The starting design is a nanobody that rests on a largely helical face of its target, an archaeal PadR-family transcription regulator (its N-terminal domain-containing protein).

Target sequence: MKRGRPVSSQIRQNIIEILYFLGKSYGYDIYKVYMAVFPKITMRSVYYQLRKGVELEELKVERVIKEKGNYSWGSEAEKIYYKLGANAKPSGDKRIREYLEKIGKHGKD

Starting nanobody: EVQLVESGGGLVQTGDSLRLSCAASGSDSEIISSAWFRQAPGKQRELVARVFISGEKNYADFAKVRFTISRDTAKQTVYLQMSSLRPEDTAVYYCAVLIQLEVYWGQGTQVTVSS

Folding the sequences together gives this model.
């Protein structure tokens, strides 16, 4: 755990907590959960912290998947799926659990 | 397409046990959580139990002692073990899974507990 005032360290810890509950996920899904639960950040910040987390072995790339769709670069785009790495220290942040429970209650048939 | 197949419901007597099963298929993405809900006639659907991919479990108060949720990740199956069943447990029981922030529901299985 870092001491002092590193905002980027807290953003990465929040992403670690998100992945603890999601298992594995890609940047946009992580961003959507982040924006629903924590103070606003940019998508750029999410991608920066994902790369930093892989560098620090707090995260690891699970797989890269090409998906079809209407993207500006053609009919395919890459999704990079991340999961927790060996150095992650999730605490089980209940704000995320509560958000996911809320989502899970509202669908029917 | 995600498909959920529920089984294990039926007619039983007060005090009996039942195990409900819900097998999920048709998705390449992780199941973030699996849950059992129930709905009795004229009542709102209510959570019975949920298990997250992390292993954390959450039970409704009425279920904490008598019901156990578990999963078999190799089979992508979630179970609800119900013990000491009472007539008030009579309901349609629904399996629900959360995948990529979307909820998928089974069609439900009837559990009827006679006195």
């Amino acid at each position: 755990m870092k001491r002092g005032r590193p905002v980027s360290s807290q953003i990465r810890q929040n992403i670690i907590e998100i992945l603890y509950f999601l298992g594995k996920s890609y940047g946009y899904d992580i961003y959507k959960v982040y924006m629903a639960v924590f103070p606003k950040i940019t998508m750029r910040s999410v991608y920066y912290q994902l790369r930093k987390g892989v560098e620090l072995e707090e995260l690891k790339v699970e797989r890269v998947i090409k998906e079809k769709g209407n993207y500006s670069w053609g009919s395919e785009a890459e999704k990079i799926y991340y999961k927790l790495g060996a150095n992650a220290k999730p605490s089980g942040d209940k704000r995320i659990r509560e958000y996911l429970e809320k989502i899970g209650k509202h669908g029917k048939d | 397409e995600v498909q959920l197949v529920e089984s294990g419901g039926g007619l039983v007597q007060t005090g009996d046990s039942l195990r409900l099963s819900c097998a999920a298929s048709g998705s390449d993405s992780e199941i973030i959580s699996s849950a059992w809900f129930r709905q009795a006639p004229g009542k709102q659907r209510e959570l019975v139990a949920r298990v997250f991919i992390s292993g954390e479990k959450n039970y409704a108060d009425f279920a904490k002692v008598r019901f156990t949720i578990s999963r078999d990740t190799a089979k992508q199956t979630v179970y609800l073990q119900m013990s000491s069943l009472r007539p008030e447990d009579t309901a349609v029981y629904y399996c629900a899974v959360l995948i990529q922030l979307e909820v998928y529901w089974g069609q439900g299985t009837q559990v009827t507990v006679s006195s």

Residues are numbered sequentially along each chain, not by an antibody scheme. In CDR2, the binder's F52 lies against target F21, R97, L100 and E101, with its neighbours along target Y20 to G23. CDR1 reaches target L22 and K24, while CDR3 sets L98 and L101 against a patch that includes target V33, L100 and I103. The framework meets the target's tail. All structures and binding effects here come from computation, not experiment. Each round makes swaps in the binder's best version so far, called the template.

Round 1 is S29→N/L101→F. S29 has no steady partner, while L101 lies against target K32, V33 and I103. In the computational screen, the pair is predicted to weaken binding sharply. No reliable pose emerges, and the template stays. A rigid ring may fit poorly where leucine sits, though the swaps cannot be judged separately.

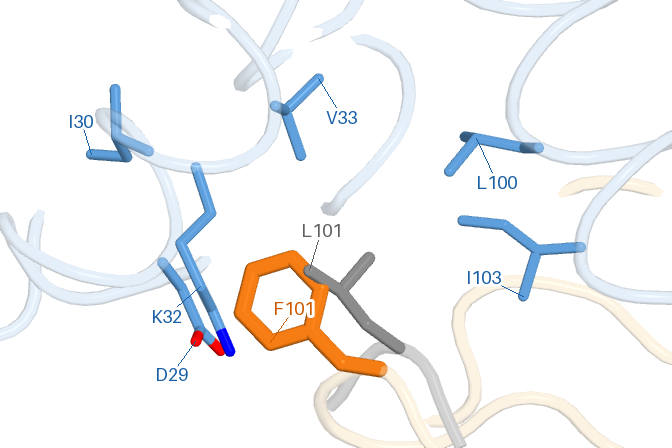
L101→F overlaid on the template's pose near target K32, V33 and I103, with the old side chain gray, the new one orange and target residues blue. In every panel, a dashed line is a polar contact in that particular model; only those that persist from model to model count as bonds in the text.

Round 2 tries S54→Y/L101→V, changing a serine that touches target Y20 and the same CDR3 leucine. Predicted affinity is much worse, and the binder cannot be placed with confidence. Valine may be too short to reach leucine's partners, or tyrosine too bulky beside target Y20.

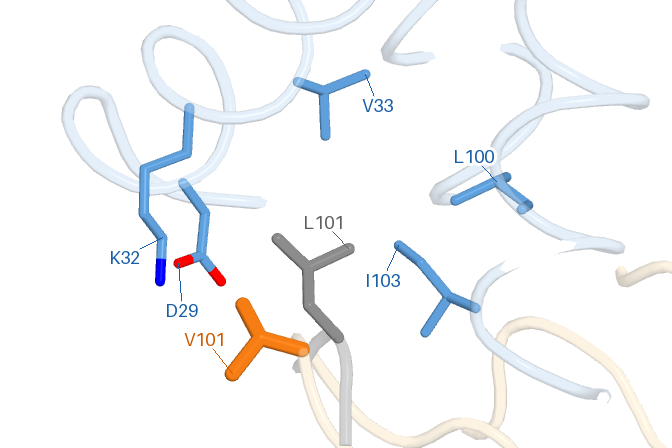
L101→V overlaid on the template's pose near target K32, V33 and I103.

Round 3 brings I53→R/L98→F. I53 rests on target L22 and G23, and L98 on target L100 and I103. Once these swaps are made, the modelled interaction is badly undermined. The pose becomes uncertain. Both swaps enlarge a side chain at a nonpolar contact, and arginine also brings positive charge toward target K24, so either could be responsible.

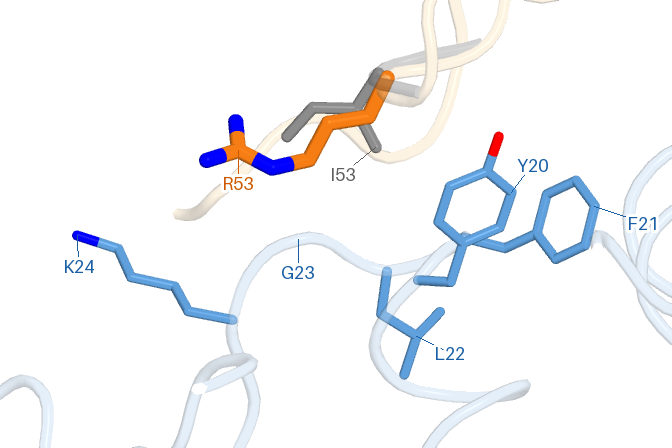
I53→R overlaid on the template's pose beside target L22, G23 and K24.

Round 4 is Q100→N/L101→E. Q100 only brushes target D29 and Y81, next to L101's patch around target V33. The binder is predicted to grip far more loosely than the template, with no dependable pose. Glutamate probably suits this patch poorly because it puts a charge against hydrophobic residues and near the acidic target D29.

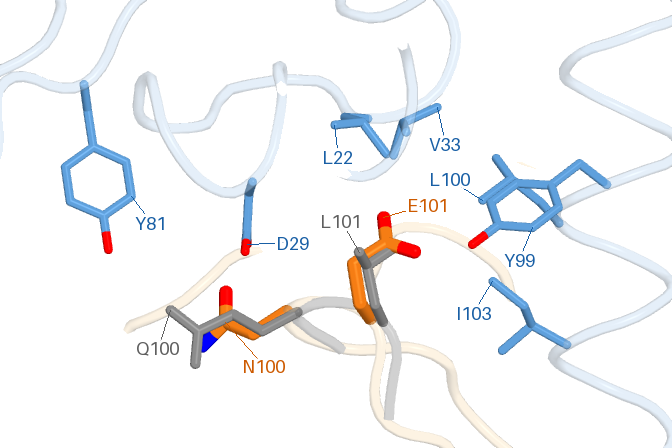
Q100→N/L101→E overlaid on the template's pose near target D29, V33, Y81 and I103.

Round 5 makes S54→W/E56→Y, where the old residues touch target Y20 and F21 respectively. The variant is predicted to be less able to bind, and its placement is unclear. Aromatic partners might seem to invite more rings, but this CDR2 turn may lack room for them.

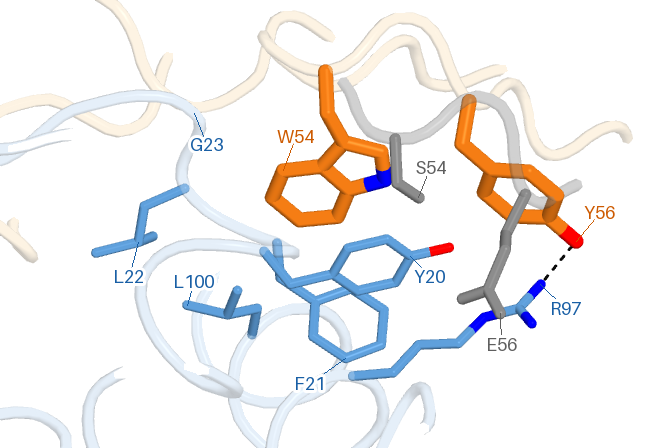
S54→W/E56→Y beside target Y20, F21 and R97.

Round 6 pairs I32→L/Q100→Y. I32 sits against target L22, and Q100 grazes target D29 and Y81. With these swaps, the binder is expected to bind much less tightly. No convincing pose shows why, although tyrosine adds bulk and leucine branches differently from isoleucine.

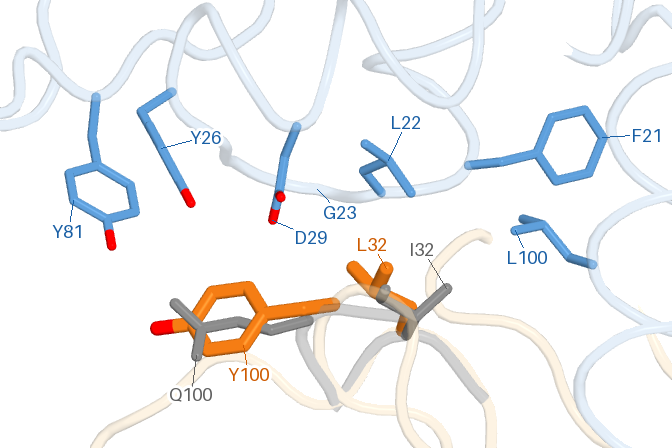
I32→L/Q100→Y overlaid on the template's pose near target L22, D29 and Y81.

Round 7 is I53→G/S54→D, at the residues covering target L22, G23 and Y20. The screen predicts a large loss of binding and finds no settled pose. Glycine removes a hydrophobic side chain and may loosen the turn, while aspartate places a charge beside an aromatic ring. The starting design is still the template.

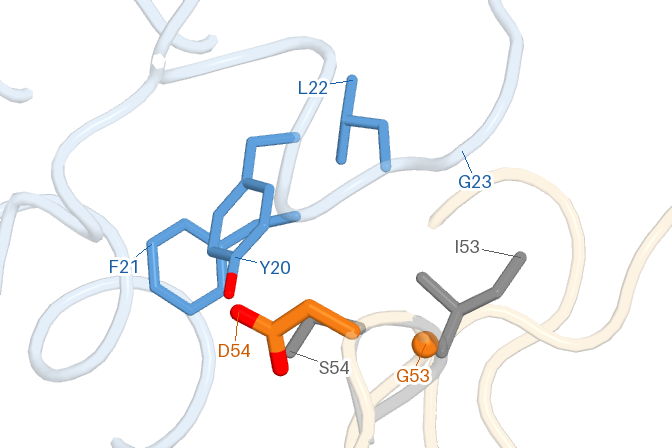
I53→G/S54→D overlaid on the template's pose along target Y20 to G23.

Round 8 tries N58→R/V103→L. N58 hydrogen-bonds to target E101, and V103 touches target G104. Predicted affinity improves, and both swaps are carried forward. R58 forms a salt bridge with target E101 and lies along target R97, despite their like charges. L103 extends to target K105 as well as G104. Elsewhere, binder R50 gains a hydrogen bond to the backbone of target G104, and binder E56 a salt bridge to target R97. Better charge pairing along this helix is a plausible cause, but leucine's longer reach may contribute too.

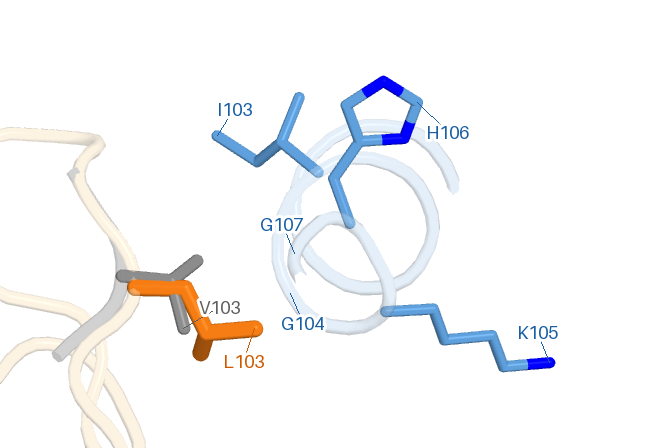
V103→L beside target I103, G104 and K105.

Round 9 applies I32→L/F52→P to the new template. I32 touches target L22, and F52 spans target F21, R97, L100 and E101. Once the pair is in place, the modelled interaction is severely weakened, leaving no trustworthy pose. Proline removes a broad ring and constrains the backbone, which makes it a likely culprit. However, I32→L also featured in the loss in round 6.

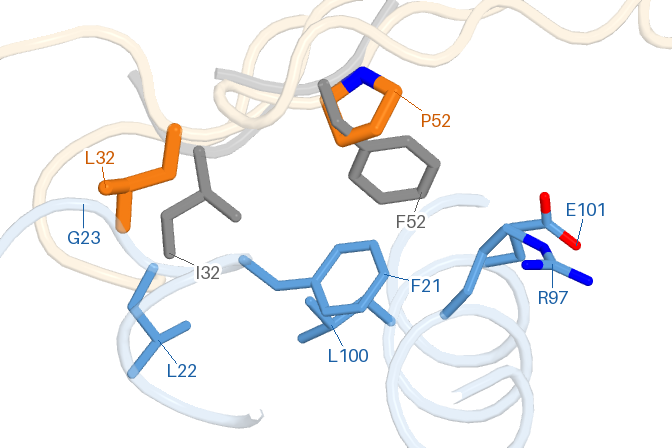
I32→L/F52→P overlaid on the template's pose near target F21, L22, R97 and L100.

Round 10 is I32→G/L98→Y. In this template, I32 meets target L22 and L98 meets target L100. The predicted grip is far looser, and the pose is unresolved. Glycine probably leaves target L22 uncovered, while tyrosine may crowd a site that accommodates leucine.

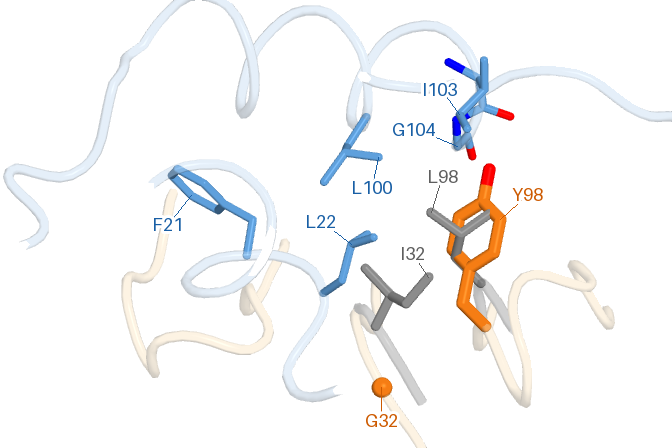
I32→G/L98→Y overlaid on the template's pose near target L22, L100 and I103.

Round 11 makes I53→L/L101→A. I53 now rests on target G23, and L101 on target V33 and I103. The variant is predicted to be much less able to bind and has no clear placement. Alanine likely leaves the hydrophobic patch underfilled, though the change of shape at 53 could also matter.

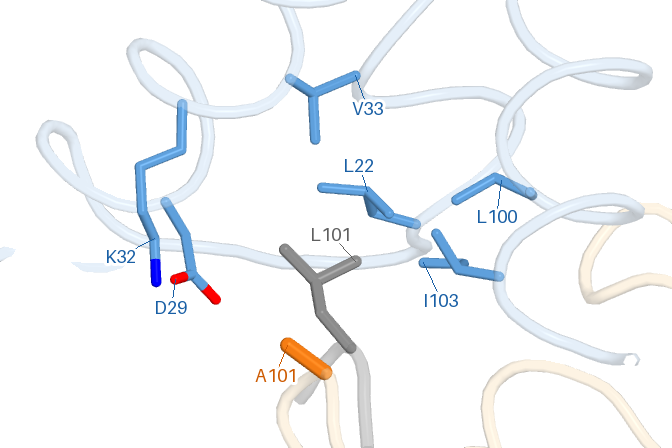
L101→A overlaid on the template's pose near target V33, L100 and I103.

Round 12 brings E30→T/S54→N. E30 has a salt bridge to target K24 in the template, and S54 touches target Y20. With this pair, the binder is expected to bind much more tightly, and it becomes the template. T30 gives up the salt bridge and only skims target L22 and K24. N54 reaches both target Y20 and F21, and binder E56 regains its contact with F21. A compact, neutral amide may fit this helix end better than serine or the rings and acid tried earlier. The exposed salt bridge was evidently dispensable in this pairing, but the credit cannot be divided.

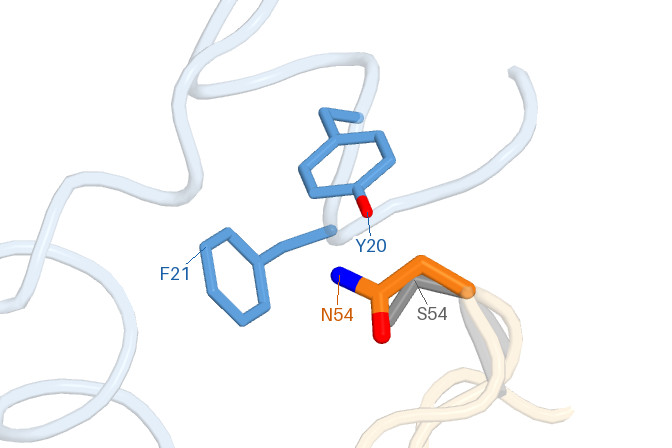
S54→N beside target Y20 and F21.

Round 13 is I32→N/E56→V. I32 lies against target L22, while E56 touches target F21 and forms a salt bridge with target R97. The screen predicts stronger binding, so both swaps join the template. N32 keeps the contact with target L22 and adds a hydrogen bond to its backbone. V56 stays on target F21 without the salt bridge. In CDR3, Q100 gains a hydrogen bond to target Y81 and L101 spreads onto target D29 and K32, while binder R50 loses its bond to target G104. Asparagine may satisfy an exposed backbone group at the helix end, and valine plausibly offers the ring a better nonpolar partner.

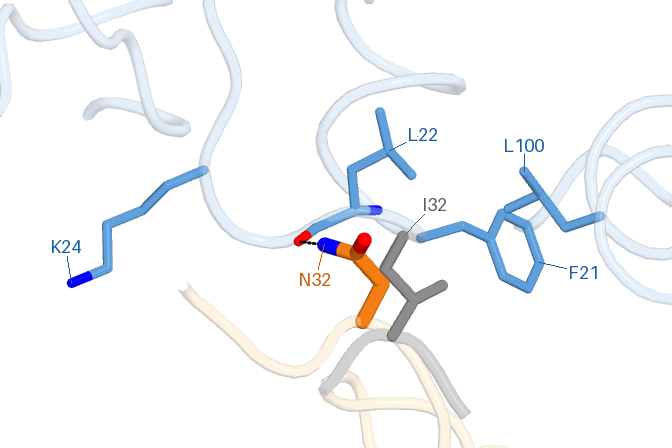
I32→N beside target F21, L22 and K24.

Round 14 tries D28→E/F52→M. D28 has only a glancing contact with target R63, whereas F52 sits among target F21, R97, L100 and E101. Predicted affinity falls steeply, with no reliable pose. Given how peripheral D28 is, the likelier explanation is that flexible methionine cannot reproduce the flat face of phenylalanine.

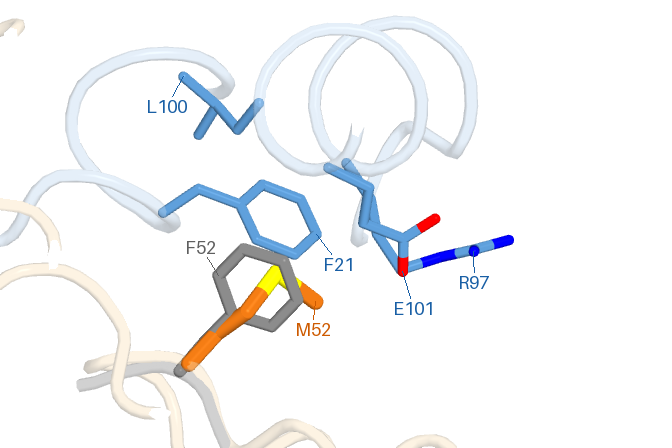
F52→M overlaid on the template's pose among target F21, R97, L100 and E101.

Round 15 pairs N32→R/R50→S. N32 touches target L22 and bonds to its backbone, and R50 lies against target E101. Once these swaps are made, the modelled interaction is greatly undermined, and the template stays. Yet R32 keeps the hold on target L22, adds hydrogen bonds to target S25 and the K24 backbone, and forms a salt bridge with target D29. S50 scarcely reaches target E101, binder R58 leans onto that residue, and Q100 loses its bond to target Y81. The new contacts do not explain the loss. Removing arginine from beside target E101, or disturbing CDR3, may outweigh them.

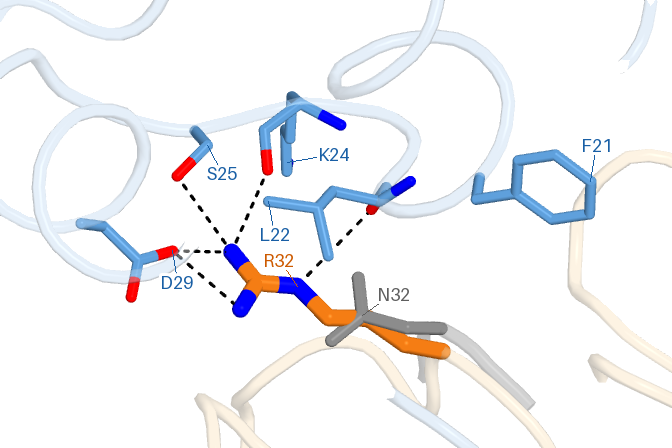
N32→R near target L22, K24, S25 and D29.

Round 16 is F52→T/R58→D. Both old residues meet target R97 and E101, with F52 also covering F21 and L100 and R58 supplying the salt bridge. The binder is predicted to hold on far more loosely, and its position is uncertain. Threonine probably leaves much of the ring's space empty, while aspartate would face target E101 with a repelling charge.

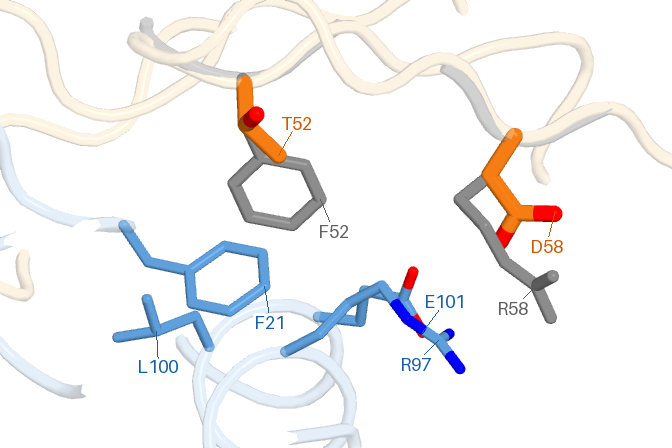
F52→T/R58→D overlaid on the template's pose near target F21, R97, L100 and E101.

Round 17 makes F52→I/L101→W. F52 occupies its site between target F21 and the R97 to E101 stretch, and L101 touches target D29, K32, V33 and I103. The variant is predicted to be far less able to bind, with no convincing pose. Both replacements are hydrophobic, which suggests that shape matters at one or both sites.

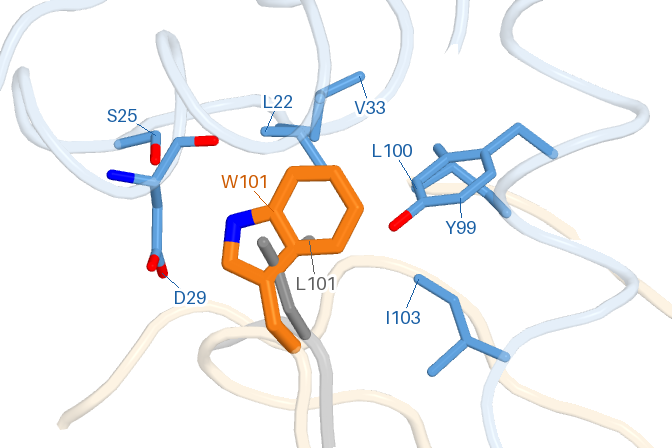
L101→W overlaid on the template's pose near target D29, V33 and I103.

Round 18 is L98→I/L101→Q. L98 lies on target L100 and I103, next to L101's patch. With these swaps, the binder is expected to bind much less tightly, and the pose is again unresolved. Glutamine brings a polar tip to a mostly hydrophobic site, and isoleucine's earlier branching may spoil the neighbouring fit.

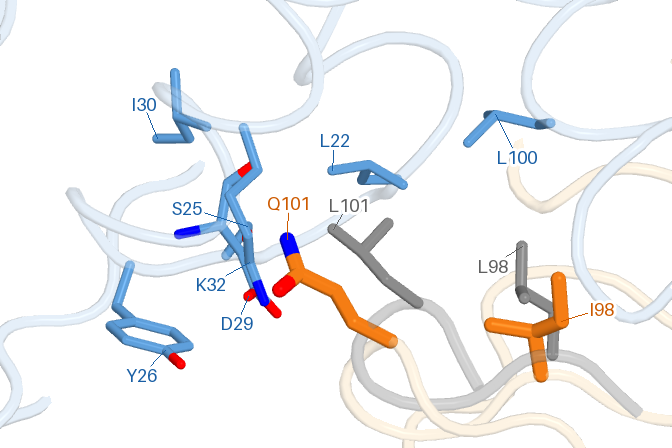
L98→I/L101→Q overlaid on the template's pose near target D29, K32 and L100.

The best design overall is the template from round 13, carrying E30→T/I32→N/S54→N/E56→V/N58→R/V103→L. It is predicted to bind far better than the start, with a confidently modelled interface in which N54 also hydrogen-bonds to the backbone of target Y20.

Final nanobody: EVQLVESGGGLVQTGDSLRLSCAASGSDSTINSSAWFRQAPGKQRELVARVFINGVKRYADFAKVRFTISRDTAKQTVYLQMSSLRPEDTAVYYCAVLIQLELYWGQGTQVTVSS

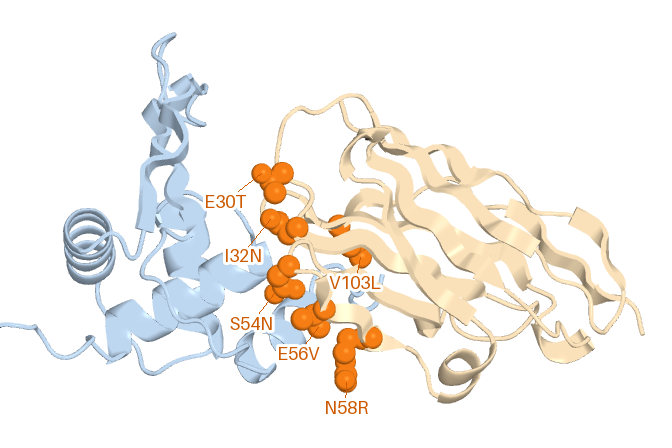
The whole final complex, with the target pale blue, the binder pale orange and side chains that differ from the start as orange spheres.

The predictions favor a binder built around closely fitted hydrophobic contacts. They favor phenylalanine at binder position 52, against target F21, R97, L100 and E101, and leucines at 98 and 101, covering target V33, L100 and I103. Every variant that replaces one of these, or binder I53 over target G23, is predicted to bind much worse. Since swaps always come in pairs, these preferences are inferred from recurring patterns.

Around that core, the predictions favor small, neutral side chains. Asparagines at binder 32 and 54 bond to the backbone at the end of the target's Y20 to L22 helix, valine at 56 meets target F21, and threonine is enough at 30. Arginines at binder 50 and 58 suit target E101, while Q100 reaches target Y81 and L103 rests on target G104. The predictions argue against large rings at binder 54, 56, 98 and 101, acids at 54, 58 and 101, and glycine at 32 or 53. They also caution against choosing swaps for salt bridges alone, since favored designs give up those to target K24 and R97, while a variant that gains one to target D29 fares much worse.